# Antibody mutations at the C-terminal end of ribosomal protein bS20

The surface covered here is the end of the last helix of small ribosomal subunit protein bS20 from the PVC group, together with the tail that follows it and a neighboring helical patch. It is rich in alanine, with charged and polar side chains scattered among the small nonpolar ones. The binder is an antibody Fv.

Target sequence: MPHHQAQKKSLRQDAKRYERNRSAKSRVRTLEKKLRATLAKGDVEGARAQFKDVQKALDHAKSRKLLKAETVSRKKGQLAKHVNALAASSAQ

Starting design: VH: EVKLVESGGGLVQPGGSLSLSCAASGFTFSNYAMTWVRQPPGKALEWLALILDKAFGYTTEYSASVKGRFTISRDNSQSILYLQMNALRAEDSATYYCTRNGAFGPGRSYWGQGTTLTVSS VL: DIQMTQSPASLSVSVGETVTITCRATKNIYDILAWYQQKQGRSPQLLVYAADKLADGVPSRFSGSGSGTQFSLRINSLQSEDFGNYYCQHSWDFPMTFGGGTKLEIK

Here is the predicted structure of the unmutated complex.
């Protein structure tokens, strides 16, 4: 009985962890796609707000070890460059 | 009225240093990214360096041709943009422009009159 | 770095003619492209921003078009004040490179 209950609990916890991990990665991809679409439209204020959301999601994924620190830093750097370029090219 | 005035150009020997200034007026300086662009005599415009506004933490970007030798900076209290130029070469000889421009703007451009640097022995 | 290839390098044309100047980017820059006019001894002046939007005070004989990697500046019915140098520039990424320029001369 205890061996079977411990095994079942472990399987349920593994499934729950997998779902949280998949959801966190999917959120990063969704937010990044939304930001890139906003950048393509030239919407500086929308891009600034969405970039903050992407940074938060990337940091969350890093803290959960779903993405390596190097991957998070590279993605932040690439997206920051596009947001910064758009901001620099827009007056006021 | 938006106004940009460059100064500090002159004659410098190769390997020398020079600092350019750009006095800005007519707008809230800290709210705008600022750029240095140069143009050698009879040649094309070359983008050099940019410093972002307050909302983006005044971060900087450089062209490969000047990175490590030139430093862009700003004094937001005095509304002055700077370009510190070290290890100057003959190919750095150009007119240097201070500008507040972009491909996505309200349909206006603001350039200074330029200041001329000549690097020769 | 994104390179901008501008053509032709020079044009010799008469007043009243129509010209087209082209600019090609090595990567997709969407519509984040500007055109500048520079007369001899003067600072550049913005003609077109966001690929196809005229800057303030620019005559309607100027028009910009294109998106992605291919862009054009068209000048209909050239006037004597239109002669000079023309540059495209992108602002999609750093460095914000200029095209090599087009010199427009009186024939």
């Amino acid at each position: 009985m205890p061996h079977h209950q411990a095994q079942k609990k472990s399987l349920r916890q593994d499934a729950k962890r997998y779902e949280r991990n998949r959801s966190a990665k999917s959120r990063v991809r969704t937010l990044e796609k939304k930001l890139r679409a906003t950048l393509a439209k030239g919407d500086v204020e929308g891009a600034r707000a969405q970039f903050k959301d992407v940074q938060k999601a990337l940091d969350h994924a890093k803290s959960r070890k779903l993405l390596k620190a190097e991957t998070v830093s590279r993605k932040k750097g690439q997206l920051a460059k596009h947001v910064n370029a758009l901001a620099a090219s827009s007056a006021q | 009225e938006v106004k940009l005035v460059e100064s500090g150009g002159g004659l410098v020997q190769p390997g020398g240093s020079l600092s350019l200034s750009c006095a800005a007026s007519g707008f809230t300086f800290s709210n705008y990214a600022m750029t240095w662009v140069r143009q050698p005599p009879g040649k094309a415009l070359e983008w050099l360096a940019l410093i972002l506004d307050k909302a983006f933490g005044y971060t900087t970007e450089y062209s490969a041709s000047v990175k490590g030798r030139f430093t862009i900076s700003r004094d937001n209290s005095q509304s002055i943009l700077y370009l510190q130029m070290n290890a100057l070469r003959a190919e750095d000889s150009a007119t240097y422009y201070c500008t507040r421009n972009g491909a996505f703007g309200p349909g206006r451009s603001y350039w200074g009159q330029g200041t001329t640097l000549t690097v020769s022995s | 770095d994104i390179q901008m290839t501008q053509s032709p390098a020079s044009l010799s044309v008469s007043v009243g003619e129509t010209v087209t100047i082209t600019c090609r980017a090595t990567k997709n820059i969407y519509d984040i492209l500007a055109w500048y006019q520079q007369k001899q001894g003067r600072s550049p002046q913005l003609l077109v921003y966001a690929a196809d939007k005229l800057a303030d005070g620019v005559p309607s004989r100027f028009s910009g078009s294109g998106s992605g990697t291919q862009f054009s500046l068209r000048i209909n019915s050239l006037q004597s004040e239109d002669f000079g140098n023309y540059y495209c520039q992108h602002s999609w990424d750093f460095p914000m490179t200029f095209g090599g320029g087009t010199k427009l001369e009186i024939k």

All structures and outcomes are computed, so each verdict describes the predicted quality of an interface and rests on no experiment. Residues are numbered sequentially along each chain, not by an antibody scheme. Each trial is compared with the reference, the best design up to that point.

## Trial 1: heavy-chain G105S and light-chain L33F

What follows from adding a serine to CDR-H3 and a phenylalanine to CDR-L1?

Prediction: The pair ranks better and becomes the reference. The starting design has no reliable placement on the target, whereas this variant settles with heavy-chain S105 making a backbone-to-backbone hydrogen bond to target S89. Light-chain F33 makes no lasting contact. Replacing glycine may restrain the loop, but neither mutation is tested alone.

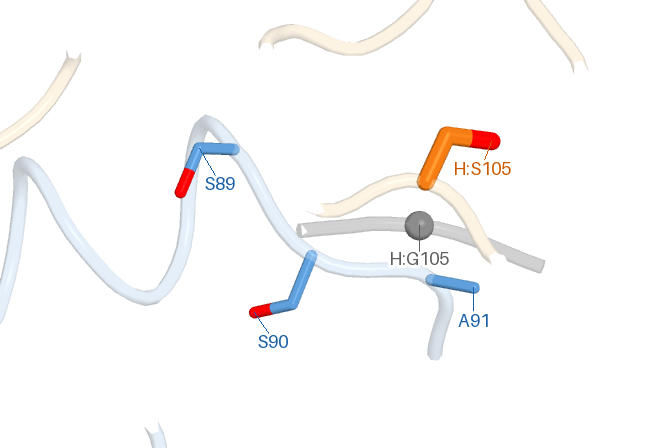
Heavy-chain G105S near target S89, S90 and A91, with the old side chain gray, the new one orange and target residues blue. Each close-up shows one of several predicted models, with close polar atoms joined by dashes; a bond that most other predictions lack is treated as absent in the text.

## Trial 2: heavy-chain A103R and S105Q

How does CDR-H3 fare with two longer side chains, one of them positive?

Prediction: It comes out ahead, and both mutations are kept. Heavy-chain A103 only brushes target S89, while R103 forms a salt bridge with target E45, though near the like charge of target R48. Heavy-chain Q105 gives up the backbone bond to target S89.

The binder also shifts. Heavy-chain N101 now bonds to the backbone of target A87 and rests on target A88, light-chain A34 meets target A91, and heavy-chain F104 leaves target L86. The salt bridge plausibly helps, as may the new seating.

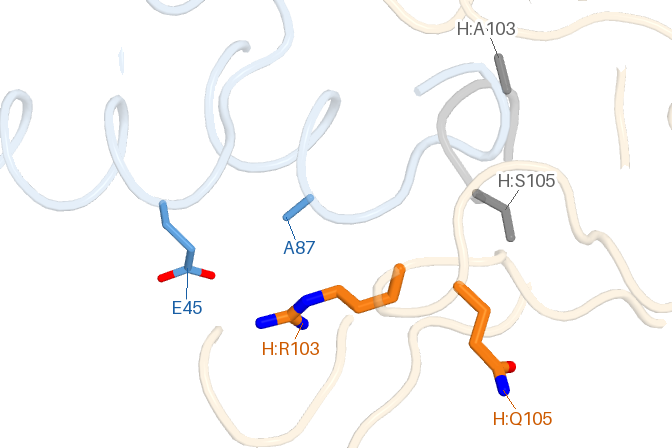
Heavy-chain A103R and S105Q with target E45 and A87, the old binder overlaid on the new pose.

## Trial 3: heavy-chain F56I and N101M

What is the effect of aliphatic side chains at these CDR-H2 and CDR-H3 positions?

Prediction: The pair is computed to be strongly unfavorable and is dropped. In the reference, heavy-chain F56 lies against target R48 and A87, and heavy-chain N101 bonds to the target backbone. The variant cannot be placed with confidence. Isoleucine lacks the flat ring and methionine the amide, and either change could matter.

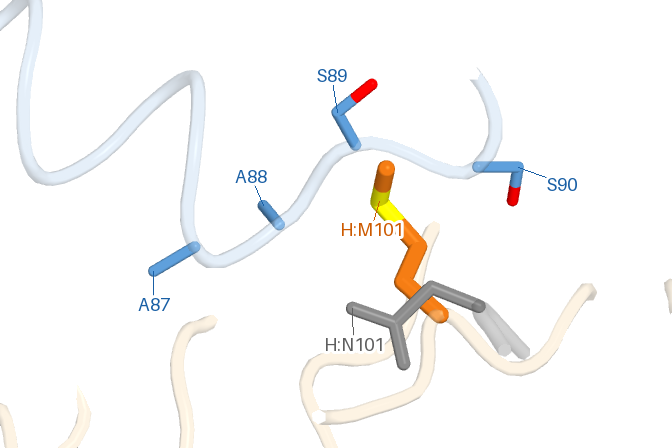
Heavy-chain N101M, overlaid on the earlier pose, with target A87 through S90.

## Trial 4: heavy-chain G107T and light-chain Y49T

Where does a design rank with new threonines in CDR-H3 and the light-chain framework?

Prediction: It ranks worse, so the reference stands. Light-chain Y49 lies against target A91 and Q92, contacts the shorter threonine does not keep. Light-chain A34 also loses target A91, and heavy-chain N101 its bond to target A87. Heavy-chain position 107 has no consistent contact either way, which makes the tyrosine the likelier, though unproven, cause.

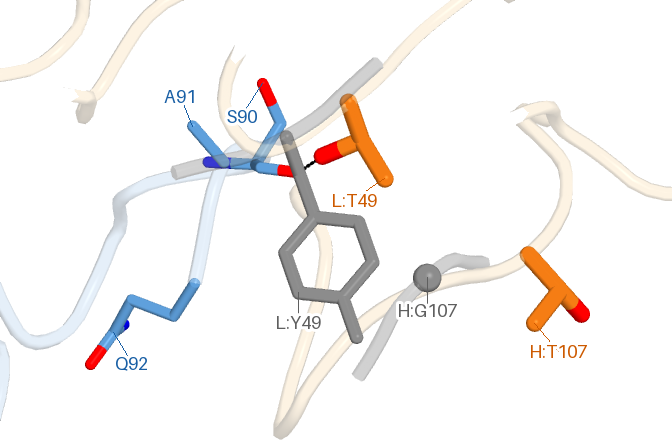
Light-chain Y49T and heavy-chain G107T with target S90, A91 and Q92.

## Trial 5: light-chain M96E

What happens when glutamate replaces methionine in CDR-L3?

Prediction: The variant falls far behind and is discarded. Light-chain M96 sits against target A85 and A88, and with glutamate no dependable pose emerges. Alanine methyl groups offer a carboxylate no partner, so the cost of burying a charge is a likely explanation.

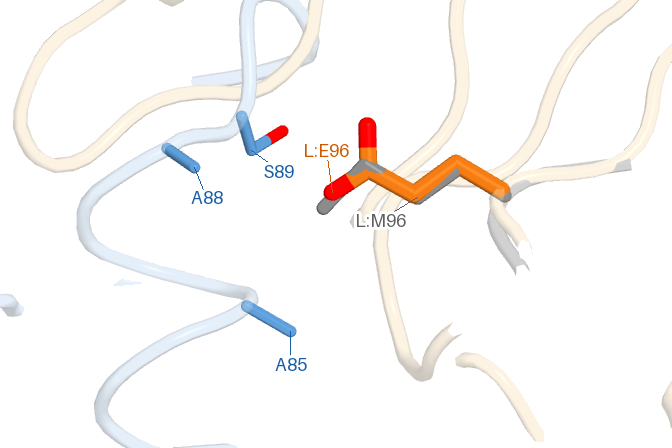
Light-chain M96E, overlaid on the earlier pose, with target A85, A88 and S89.

## Trial 6: heavy-chain P106Y and light-chain W92Q

How does the design respond when CDR-H3 gains an aromatic residue and CDR-L3 trades one for an amide?

Prediction: It ranks far worse, and neither mutation is kept. Heavy-chain P106 only grazes target Q92, but light-chain W92 covers target L39 and H82 and makes a backbone hydrogen bond to the latter. The variant has no reliable pose. Lost tryptophan packing, a reshaped CDR-H3 or both could be responsible.

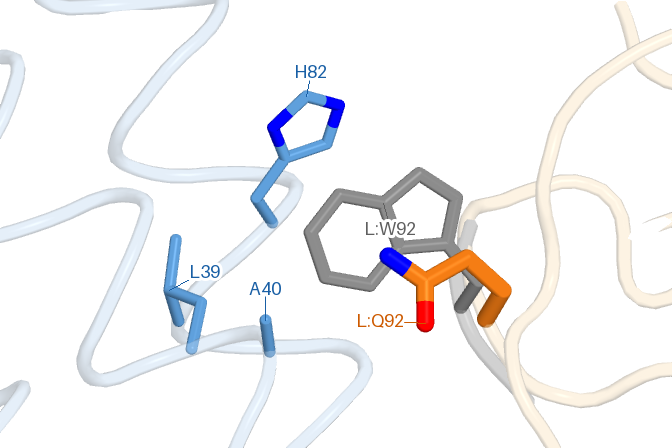
Light-chain W92Q with target L39, A40 and H82.

## Trial 7: light-chain D31T

Does exchanging aspartate for threonine in CDR-L1 matter?

Prediction: The mutation is computed to be favorable and joins the reference. Both side chains make only glancing contact with target A40 and A91, so the contacts do not explain the gain.

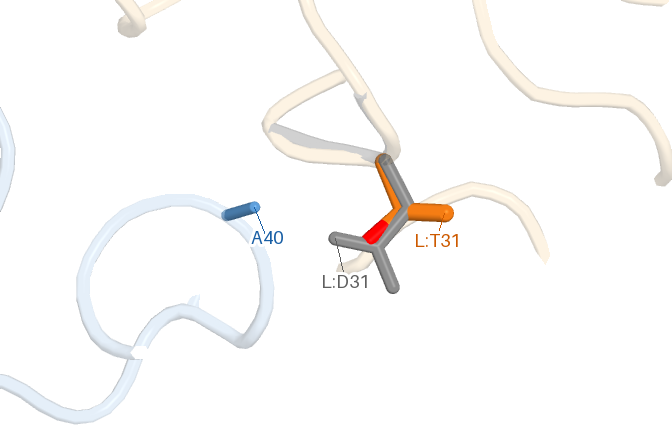
Light-chain D31T beside target A40.

## Trial 8: light-chain F33S, S91F and F94A

What comes of redistributing phenylalanines across CDR-L1 and CDR-L3?

Prediction: This set comes out far behind and is rejected. In the reference, light-chain S91 hydrogen-bonds to target S89, light-chain F94 lies across target K81, N84 and A85, and light-chain F33 hardly reaches target A91. The variant loses its defined placement. A ring in place of the serine may crowd the target's tail while alanine leaves the helix uncovered, but the effects cannot be separated.

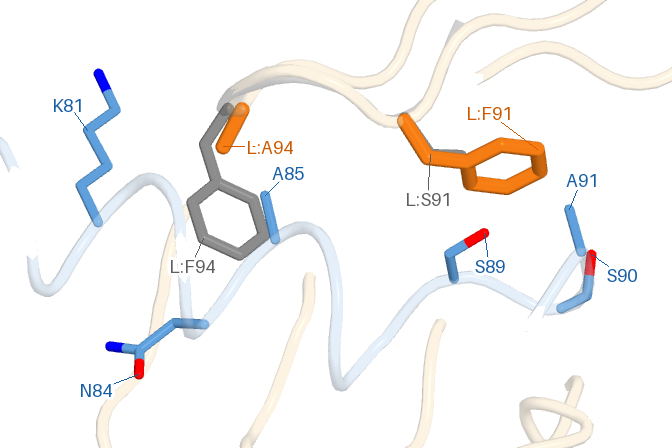
Light-chain S91F and F94A with target K81, N84, A85 and S89 through A91.

## Trial 9: light-chain W92Q

What does this CDR-L3 mutation do by itself?

Prediction: It is computed to be unfavorable, and tryptophan stays. Glutamine merely skims target H82 and A85, without the packing on target L39 or the backbone bond to target H82. Heavy-chain N101 also loses a bond to the backbone of target A88. The broad indole seems to suit this patch. The larger drop in trial 6 suggests that heavy-chain P106Y added harm, although the reference has since changed.

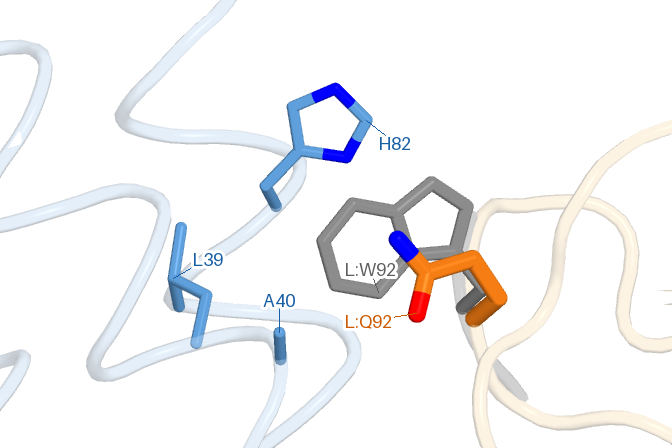
Light-chain W92Q beside target L39, A40 and H82.

## Trial 10: heavy-chain N101T and Q105R, light-chain F94L

How do two CDR-H3 mutations combine with a leucine in CDR-L3?

Prediction: Together they rank better and form the new reference. Heavy-chain T101 nestles against target A88 and S89, giving up asparagine's bonds to the backbone of target A87 and A88. Light-chain L94 retains target K81 and A85 but releases N84, and heavy-chain R105 finds no stable partner.

Elsewhere, heavy-chain E61 gains a hydrogen bond to target N84, heavy-chain S109 gains one to target S90, and heavy-chain F56 reaches target V44. These gains may outweigh the losses, though no single mutation can take the credit.

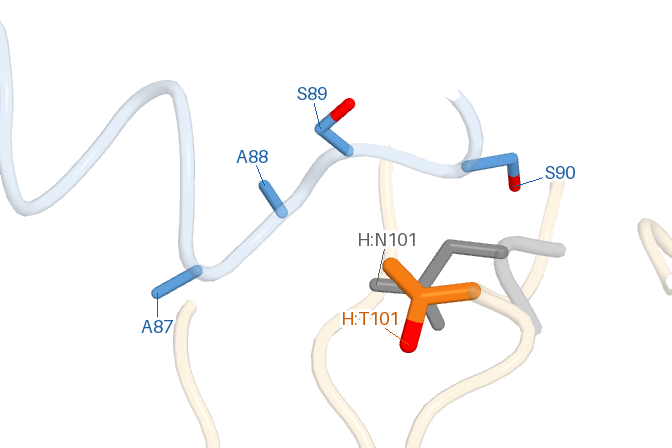
Heavy-chain N101T with target A87 through S90.

## Trial 11: light-chain Y49R

How does arginine compare with tyrosine at this framework position?

Prediction: The two rank about level, and tyrosine is retained. Arginine touches target A91 and Q92 only lightly, and other contacts with target S89, S90 and A91 disappear. In apparent compensation, heavy-chain T35 meets target A88, heavy-chain F56 meets target V83, and heavy-chain T101 bonds to the backbone of target A87.

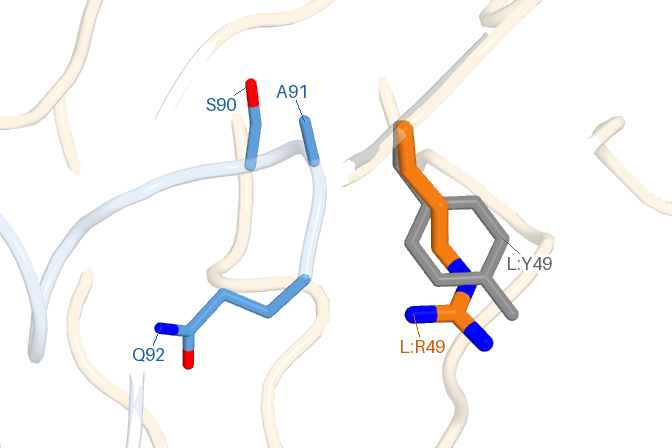
Light-chain Y49R with target S90, A91 and Q92.

## Trial 12: heavy-chain T35P and light-chain Y30P

What results from placing prolines in CDR-H1 and CDR-L1?

Prediction: The design comes out behind and is set aside. Heavy-chain P35 still grazes target A88, and light-chain P30 still rests on target A40. Heavy-chain L52, however, loses target A87 and A88, while heavy-chain F56 gains target V83 and light-chain I32 gains target A91. Proline restricts the backbone and removes its amide hydrogen, so the harm may be indirect.

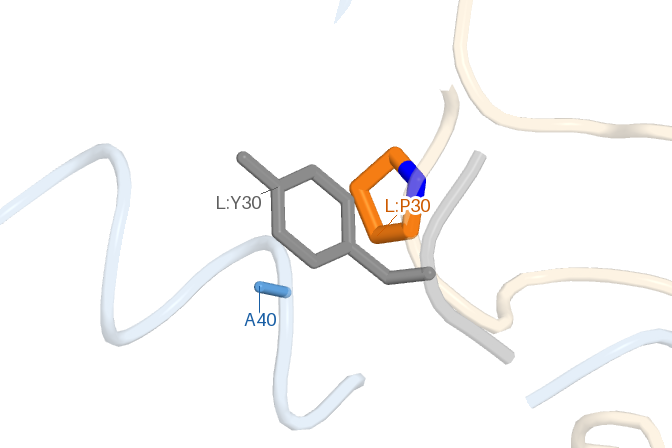
Light-chain Y30P beside target A40.

## Trial 13: heavy-chain T101I, light-chain Y49G and S91T

How do isoleucine in CDR-H3, glycine in the framework and threonine in CDR-L3 fare together?

Prediction: They rank worse, leaving the reference unchanged. Heavy-chain I101 keeps target S89 but loses A88, light-chain G49 no longer reaches the tail, and light-chain T91 preserves the hydrogen bond to target S89. Heavy-chain S109 and light-chain A34 lose their tail contacts, as they also do in trial 11. Here no new contacts appear, which may explain the difference.

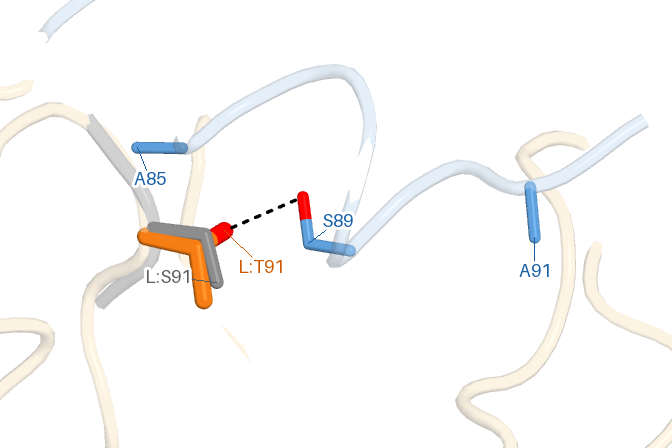
Light-chain S91T with target A85, S89 and A91.

## Trial 14: heavy-chain F56E

What changes when an acid replaces this CDR-H2 ring?

Prediction: The mutation is computed to be roughly neutral and is not adopted. Glutamate keeps contact with target R48 and forms a salt bridge to it, as does heavy-chain D53. However, the ring's contacts with target V44 and A87 vanish, heavy-chain L52 and light-chain S91 lose packing, and heavy-chain R103 comes near the positive target R48. Charge pairing seems only to offset these costs.

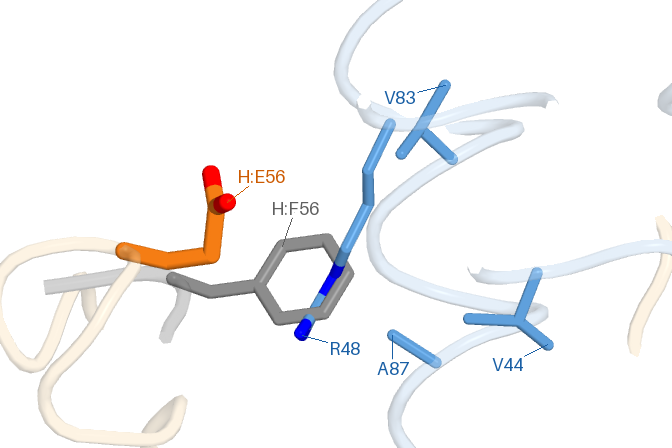
Heavy-chain F56E with target V44, R48, V83 and A87.

## Trial 15: light-chain D93N

Does neutralizing this CDR-L3 aspartate affect the ranking?

Prediction: The ranking is essentially unchanged, and the reference stays. Both residues lie against target H82, suggesting that shape matters more than charge here.

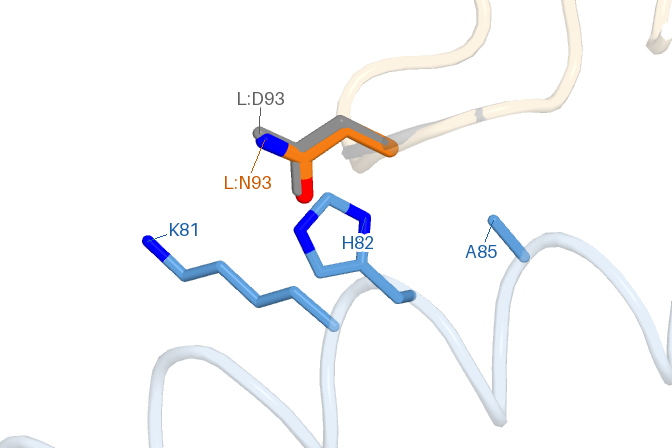
Light-chain D93N with target K81, H82 and A85.

## Trial 16: heavy-chain P106R

What does arginine do in place of the CDR-H3 proline?

Prediction: It comes out about even and is not carried forward. Either residue just brushes target Q92. Heavy-chain F56 gains target V83, while light-chain S91 loses its packing against target S89. Proline itself appears dispensable here.

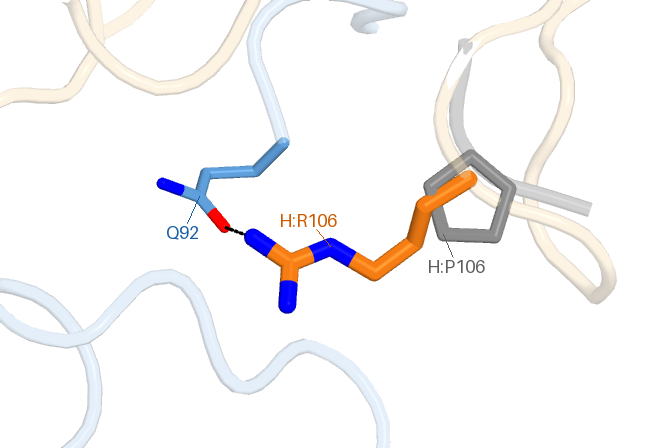
Heavy-chain P106R beside target Q92.

## The resulting design

The best design is that of trial 10, which ranks far better than the start and has a confidently predicted interface. It carries heavy-chain N101T, A103R and G105R, with light-chain D31T, L33F and F94L.

Final sequence: VH: EVKLVESGGGLVQPGGSLSLSCAASGFTFSNYAMTWVRQPPGKALEWLALILDKAFGYTTEYSASVKGRFTISRDNSQSILYLQMNALRAEDSATYYCTRTGRFRPGRSYWGQGTTLTVSS VL: DIQMTQSPASLSVSVGETVTITCRATKNIYTIFAWYQQKQGRSPQLLVYAADKLADGVPSRFSGSGSGTQFSLRINSLQSEDFGNYYCQHSWDLPMTFGGGTKLEIK

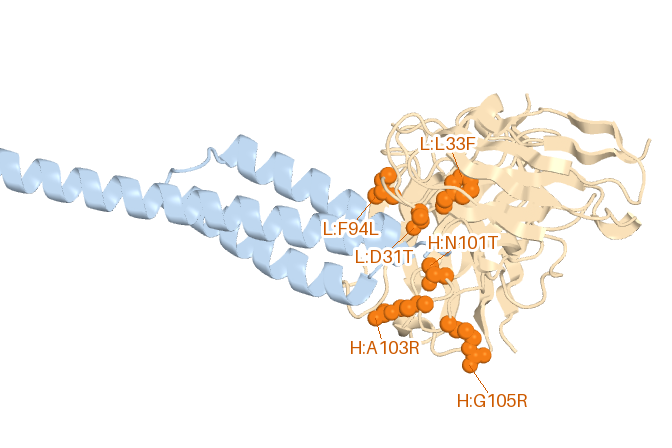
The whole final complex, with the target pale blue, the binder pale orange and side chains that differ from the start as orange spheres.

## What this target wants from a binder

The predictions favor nonpolar cover for the target's last helix. The clearest evidence is for light-chain M96 against target A85 and for the large aromatic light-chain W92 against target L39, A40 and H82. Light-chain L94 and heavy-chain A33, L50, L52 and T101 extend this cover from target K81 to S89.

Polar partners complete the modelled interface, although none is tested alone: heavy-chain R103 for target E45, heavy-chain E61 for target N84, and the small hydroxyl side chains of light-chain S91 and heavy-chain S109 for target S89 and S90.

Some positions allow a choice. Light-chain 49 accepts tyrosine or arginine, light-chain 93 aspartate or asparagine, heavy-chain 56 phenylalanine or glutamate, and heavy-chain 106 proline or arginine.

The predictions disfavor an acid at light-chain 96 and glutamine at light-chain 92. With less certainty, since these come in combinations, they also argue against short side chains at light-chain 49, a bulky ring at light-chain 91, prolines at heavy-chain 35 and light-chain 30, and heavy-chain F56I paired with N101M.